The target is a bacterial cytoplasmic protein, or possibly one domain of it. Its binding site is a largely acidic surface where a helix lies beside a beta strand, and the binder is a helical miniprotein of 94 residues.

Target sequence: MVIGLCRLELLLHGNYSLKGKRQVVKSVVERARQRFNISIAEVEDQDLWQKAVLGICTVSNDRQRVNSILDQVLNFIENTNLAEVTDSQIEIMNV

Starting binder sequence: SEQMERLVRRYAGMVEKGKLAVARWVEGDPEAAEELLNRYRSAVNFFRNKAQNVDPELKEAFRENARRILAFFEELARAAEAGDPEGARRVVLQ

The binder's first two helices face the target helix around Asp71 and Glu78, the strand from Glu84 to Ile92, and Glu9 on another strand. All structures and outcomes here are computer predictions, not measurements. Each candidate is built from the running best, initially the starting binder, and compared with it.

## Candidate 1: positions 10 and 38

The mutations p.Arg10Ala + p.Asn38Ala are predicted to be severely damaging. In the starting binder, Arg10 on helix 1 forms a salt bridge with target Glu78, hydrogen bonds to Ser88 and the Val85 backbone, and rests against Thr86 and Asp87. Binder Asn38, on helix 2, lies against target Gln89 and Glu91.

Alanine has neither the reach nor the polar groups for these roles, and no reliable binding arrangement emerges. Losing the arginine is the likelier cause, but the pair cannot establish that.

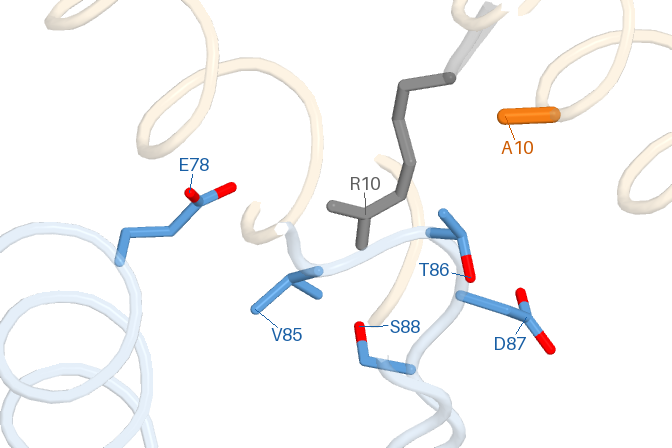
The p.Arg10Ala site with target Glu78 and Val85 to Ser88, showing the old side chain in gray, the new one in orange and target residues in blue. Throughout, dashed lines are the polar contacts of just the one model drawn; the text follows the consensus of the predictions, so the two can differ.

## Candidate 2: position 9

With p.Arg9Leu, the modelled interaction gets much weaker. Binder Arg9, on helix 1, pairs with target Glu84. Leucine offers that carboxylate no charge or hydrogen bond, which plausibly explains why the binder can no longer be placed with confidence.

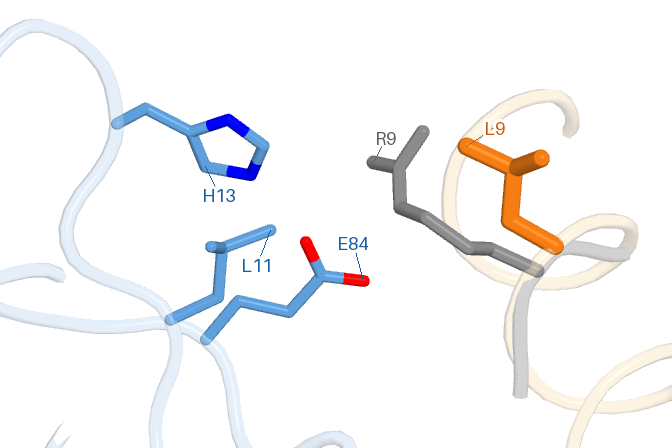
The p.Arg9Leu site with target Leu11, His13 and Glu84.

## Candidate 3: positions 6 and 9

The pair p.Arg6His + p.Arg9Asn is predicted to be tolerated, ranking about level with the running best. Both original arginines contact target Glu84, Arg6 by packing and Arg9 through its salt bridge. The mutant docks differently: binder His6 lies against target Asp71 and Gln72 and makes a backbone hydrogen bond to Asn75, which binder Asn9 only grazes.

A similar rank in another orientation does not show that the original interface can spare these arginines. The starting binder is retained.

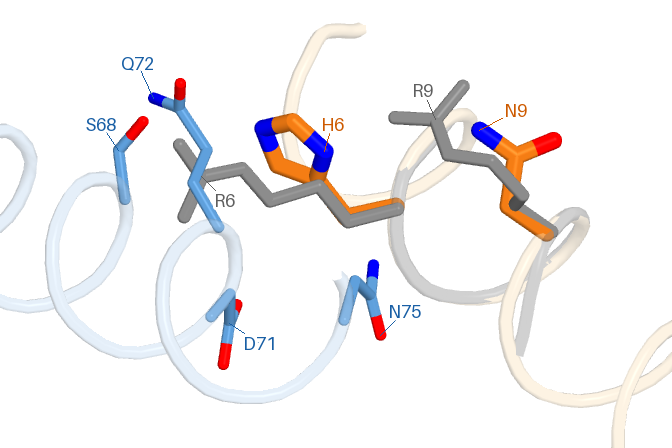
The p.Arg6His + p.Arg9Asn sites with target Ser68, Asp71, Gln72 and Asn75, with the old binder superimposed on the new pose.

## Candidate 4: position 9

The single mutation p.Arg9His ranks lower. Histidine is shorter than arginine and mostly uncharged at neutral pH, so it is probably a poor partner for target Glu84. The complex has no dependable pose, although the drop is less severe than with leucine.

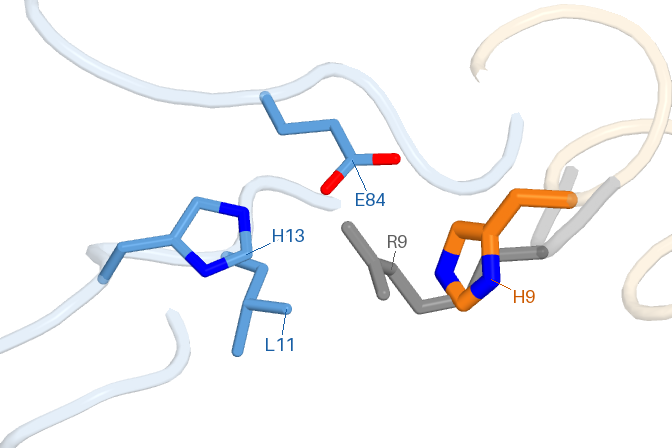
The p.Arg9His site with target Leu11, His13 and Glu84.

## Candidate 5: position 49

Introducing p.Asn49Gly leaves the modelled interaction essentially unchanged. Binder Asn49, on helix 2, hydrogen bonds to target Asn75 and the backbone of Asp71, whereas glycine hardly reaches either. Binder Arg10 also loses its packing against target Asp87.

The asparagine's hydrogen bonds appear to add little, perhaps because water can satisfy the same groups. The mutation is not kept.

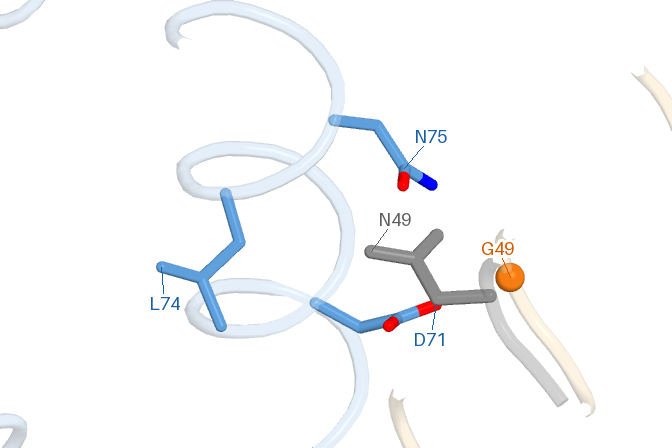
The p.Asn49Gly site with target Asp71, Leu74 and Asn75.

## Candidate 6: positions 38 and 49

The combination p.Asn38Phe + p.Asn49Lys ranks far lower. It puts a bulky ring where binder Asn38 met target Gln89 and Glu91, and a flexible cation where Asn49 bonded to the target helix. No trustworthy arrangement is found. Since glycine is tolerated at 49, a poor fit of one of the new side chains seems likelier than the loss of that asparagine's bonds.

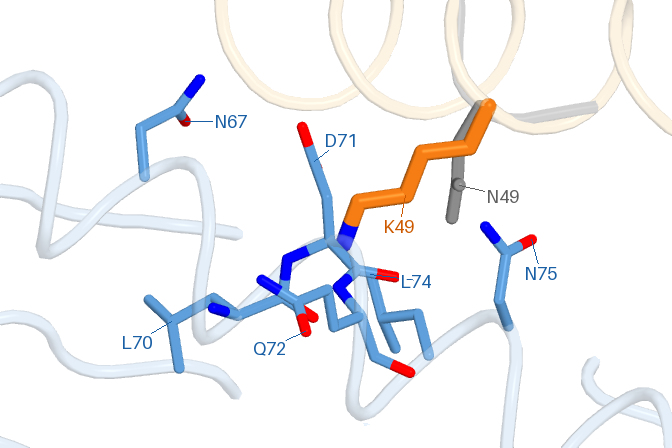
The p.Asn49Lys site laid onto the earlier pose, with nearby target residues including Asp71, Leu74 and Asn75.

## Candidate 7: positions 49 and 53

With p.Asn49Arg + p.Asn53Gln, the modelled interaction gets much stronger. Binder Arg49 gives up the asparagine's bond to the target Asp71 backbone but keeps one to Asn75. It also extends along Asp71, Leu74 and Asn75 and forms a salt bridge with Glu78. Further along helix 2, binder Asn53 only brushed target Asn75 and Asn79, while the longer Gln53 hydrogen bonds to Asn75. Elsewhere, binder Arg39 exchanges its hydrogen bond to target Gln89 for packing.

Extra reach seems to suit this helix: arginine can cover a leucine with its hydrocarbon stem while its tip meets an acid. The credit belongs to the pair, which becomes the running best.

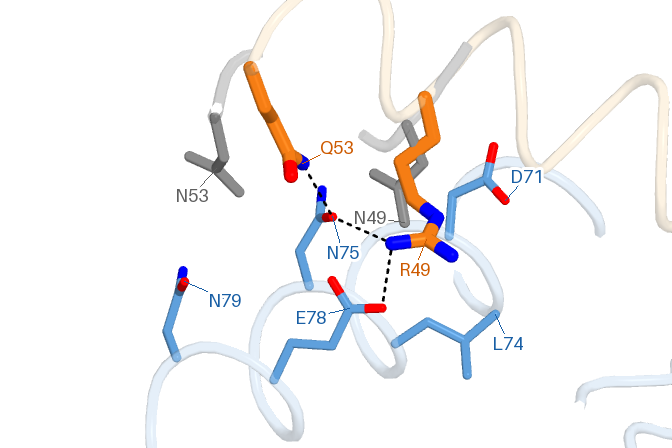
The p.Asn49Arg + p.Asn53Gln sites with target Asp71, Leu74, Asn75, Glu78 and Asn79.

## Candidate 8: positions 41 and 73

The mutations p.Arg41Phe + p.Phe73Leu are predicted to be advantageous. Binder Arg41, on helix 2, packs against target Ile90 and Ile92 but brings its positive charge close to target Arg63. Phenylalanine preserves the packing and removes the like-charge encounter, a sensible match for a hydrophobic patch.

Binder position 73, on helix 3, has no persistent target contact with either residue. Position 41 therefore offers the readier explanation, though it is not tested alone. Both mutations are carried forward.

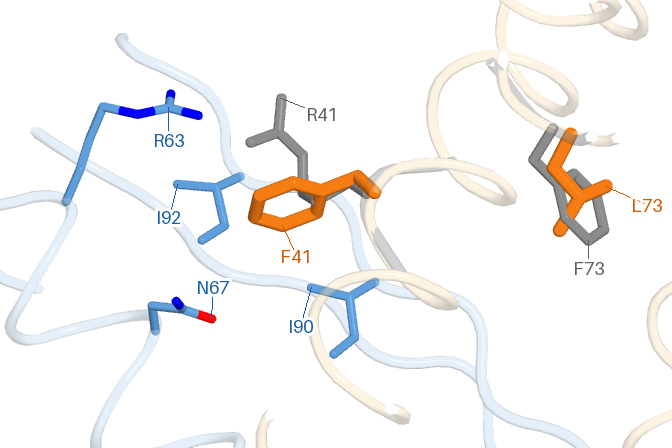
The p.Arg41Phe + p.Phe73Leu mutations with target Arg63, Asn67, Ile90 and Ile92.

## Candidate 9: position 35

The candidate carrying p.Glu35Asn ranks far below the running best. Binder Glu35, on helix 2, makes only glancing contact with target Gln89, yet its replacement leaves the docking uncertain. The contacts do not explain so large an effect.

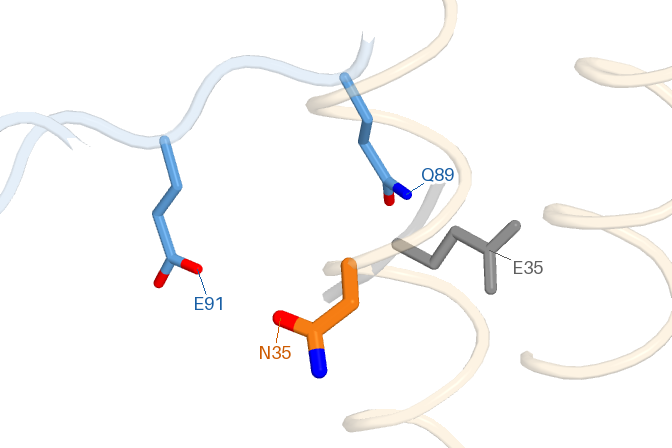
The p.Glu35Asn site laid onto the earlier pose, with target Gln89 and Glu91.

## Candidate 10: positions 34 and 49

Together, p.Glu34Thr + p.Arg49Lys are predicted to be highly damaging. Binder Glu34 sits near the like charge of target Glu91, so removing it might seem helpful, but no convincing complex results.

Lysine at 49 keeps the positive charge but lacks arginine's broad guanidinium group, and may be unable to engage target Asn75 and Glu78 together. Alternatively, the branched threonine may unsettle helix 2.

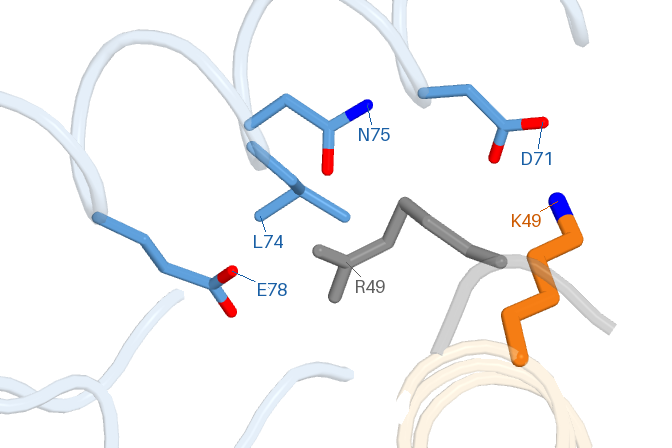
The p.Arg49Lys site laid onto the earlier pose, with target Asp71, Leu74, Asn75 and Glu78.

## Candidate 11: positions 9 and 50

The modelled interaction weakens sharply with p.Arg9Leu + p.Lys50Phe. Hydrophobic side chains replace the partners of target Glu84 and Glu78, respectively, and the binder has no well-defined placement. Leucine at 9 is already very damaging alone in the starting binder, so this says little about Lys50 on helix 2.

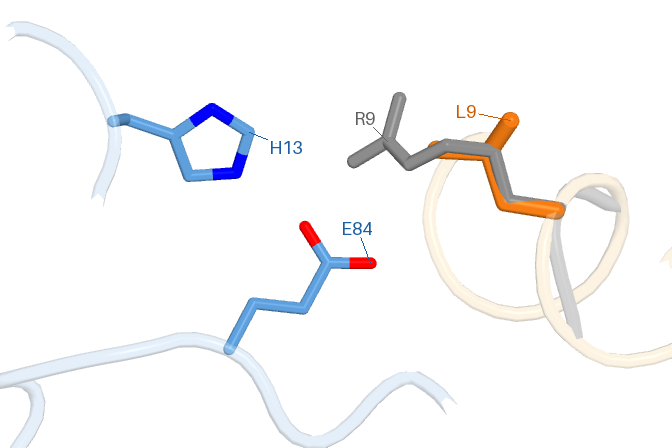
The p.Arg9Leu site laid onto the earlier pose, with target His13 and Glu84.

## Candidate 12: position 17

The mutation p.Lys17His ranks far lower. Binder Lys17, on helix 1, forms a salt bridge with target Glu9 and lies against Asp87. The shorter, largely neutral histidine probably cannot serve this acidic spot, and the predicted pose becomes unreliable.

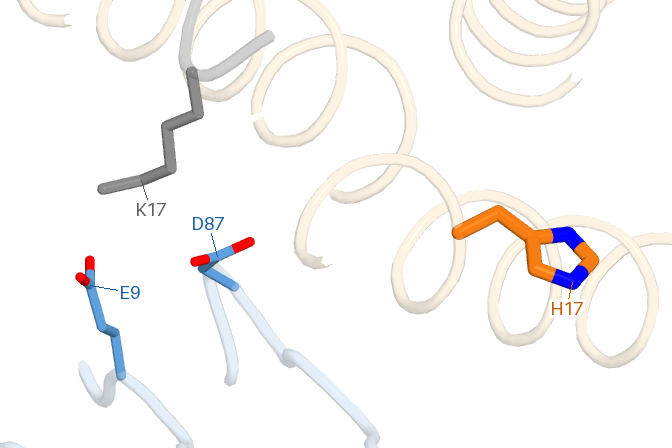
The p.Lys17His site laid onto the earlier pose, with target Glu9 and Asp87.

## Candidate 13: position 17

A large loss is predicted for p.Lys17Tyr. Tyrosine has more reach than histidine and can donate a hydrogen bond, but again no clear docking emerges. Both results suggest that target Glu9 and Asp87 prefer a flexible, positively charged partner to a ring.

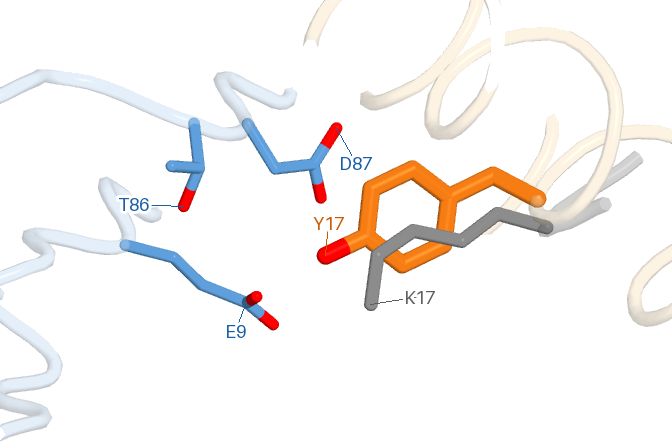
The p.Lys17Tyr site laid onto the earlier pose, with target Glu9, Thr86 and Asp87.

## Candidate 14: position 37

The candidate with p.Leu37Lys ranks higher and becomes the running best. Neither residue at this helix 2 position contacts the target consistently, although binder Ser42 now packs against target Gln89. A small adjustment of the helix, or added positive charge near an acidic target, might be responsible, but direct contacts do not account for the gain.

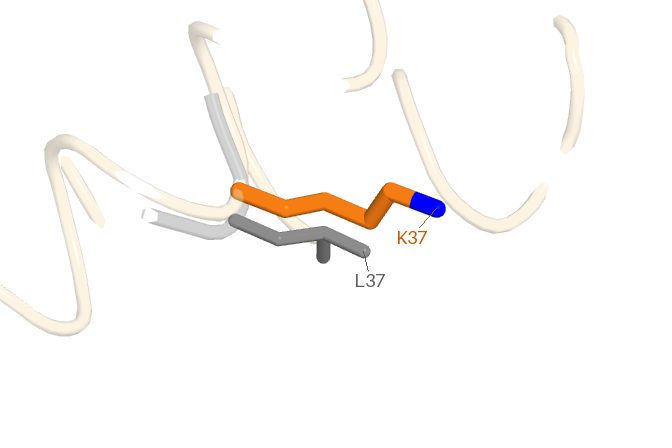
The p.Leu37Lys site, with no target residue near enough to be drawn.

## Candidate 15: positions 4 and 35

The pair p.Met4Ala + p.Glu35Asn is predicted to be tolerated, with little change in rank. Binder position 4, on helix 1, has no lasting target contact before or after. Binder Asn35 turns the glutamate's marginal contact with target Gln89 into a hydrogen bond, without evident benefit.

This contrasts with candidate 9, but both Ala4 and Lys37 are new since then. The running best is unchanged.

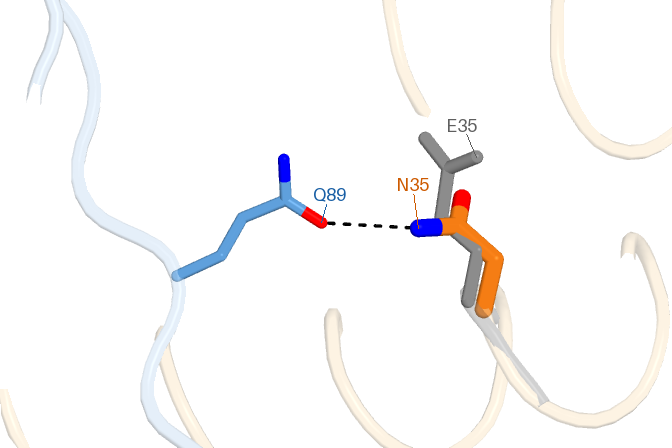
The p.Glu35Asn site with target Gln89.

## Candidate 16: positions 9 and 49

With p.Arg9Lys + p.Arg49Leu, the modelled interaction becomes far weaker. Lysine could in principle still pair with target Glu84. Leucine might cover target Leu74, but cannot reproduce Arg49's polar bonds to Asn75 and Glu78. No secure pose is obtained, and either mutation could be responsible.

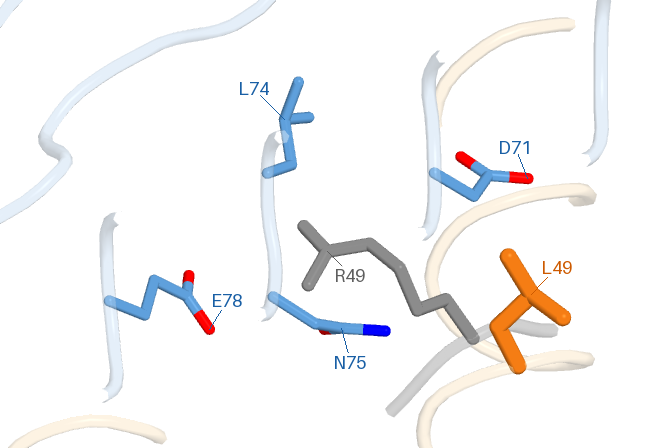
The p.Arg49Leu site with target Asp71, Leu74, Asn75 and Glu78.

## Candidate 17: position 35

On its own, p.Glu35Asn ranks about the same as the running best and is not adopted. Binder Asn35 again hydrogen bonds to target Gln89, so Ala4 is not needed for tolerance.

The only sequence difference from candidate 9 is Lys37. It may make the interface more forgiving, or the earlier prediction may have been fragile. A mutation's outcome in one background need not transfer to another.

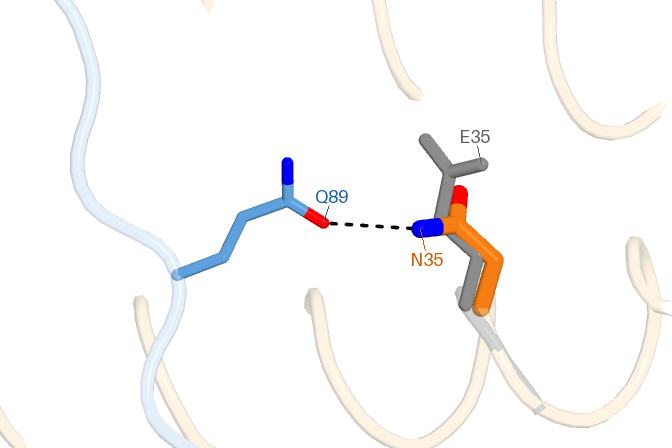
The p.Glu35Asn site beside target Gln89.

## Candidate 18: positions 31 and 52

The mutations p.Glu31Arg + p.Gln52Asn are predicted to be neutral and are not retained. Both lie on helix 2, and neither position holds a contact with the target before or after. Even a charge reversal brings no gain here, suggesting that extra positive charge does not help just anywhere.

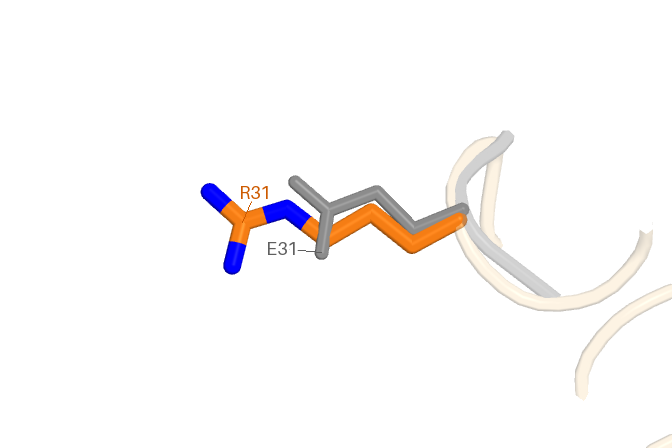
The p.Glu31Arg site, with no target residue near enough to be drawn.

## What the predictions favor

The best design overall is candidate 14, carrying p.Leu37Lys + p.Arg41Phe + p.Asn49Arg + p.Asn53Gln + p.Phe73Leu. It ranks far above the starting binder, and its interface is predicted with confidence.

Final binder sequence: SEQMERLVRRYAGMVEKGKLAVARWVEGDPEAAEELKNRYFSAVNFFRRKAQQVDPELKEAFRENARRILAFLEELARAAEAGDPEGARRVVLQ

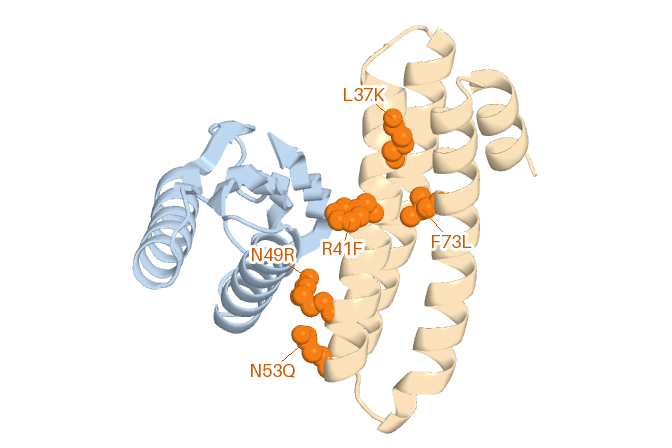
The whole final complex, with the target in pale blue, the binder in pale orange and side chains that differ from the start as orange spheres.

On binder helix 1, the predictions favor long, positively charged side chains: Arg9 for target Glu84 and Lys17 for target Glu9, each supported by single mutations. Binder Arg10 also lies along target Thr86 and Asp87 and bonds to Ser88.

On helix 2, they favor long polar residues facing the target helix, with Arg49 spanning Asp71 to Glu78 and Gln53 bonding to Asn75. Facing target Ile90 and Ile92, they favor the uncharged, hydrophobic Phe41. These preferences come from paired mutations, while Lys37 helps for reasons that remain unclear. Further support comes from binder Arg39 and Lys50, which pair with target Asp87 and Glu78, and from Ser42 and Asn45, which bond to the target's Ile90 backbone and Asn67.

The predictions argue against leucine or histidine at binder position 9, rings at 17 and, more tentatively, a positive charge near target Arg63. Lysine and leucine at 49 appear only in pairs that rank far lower, so arginine is the best-supported choice there.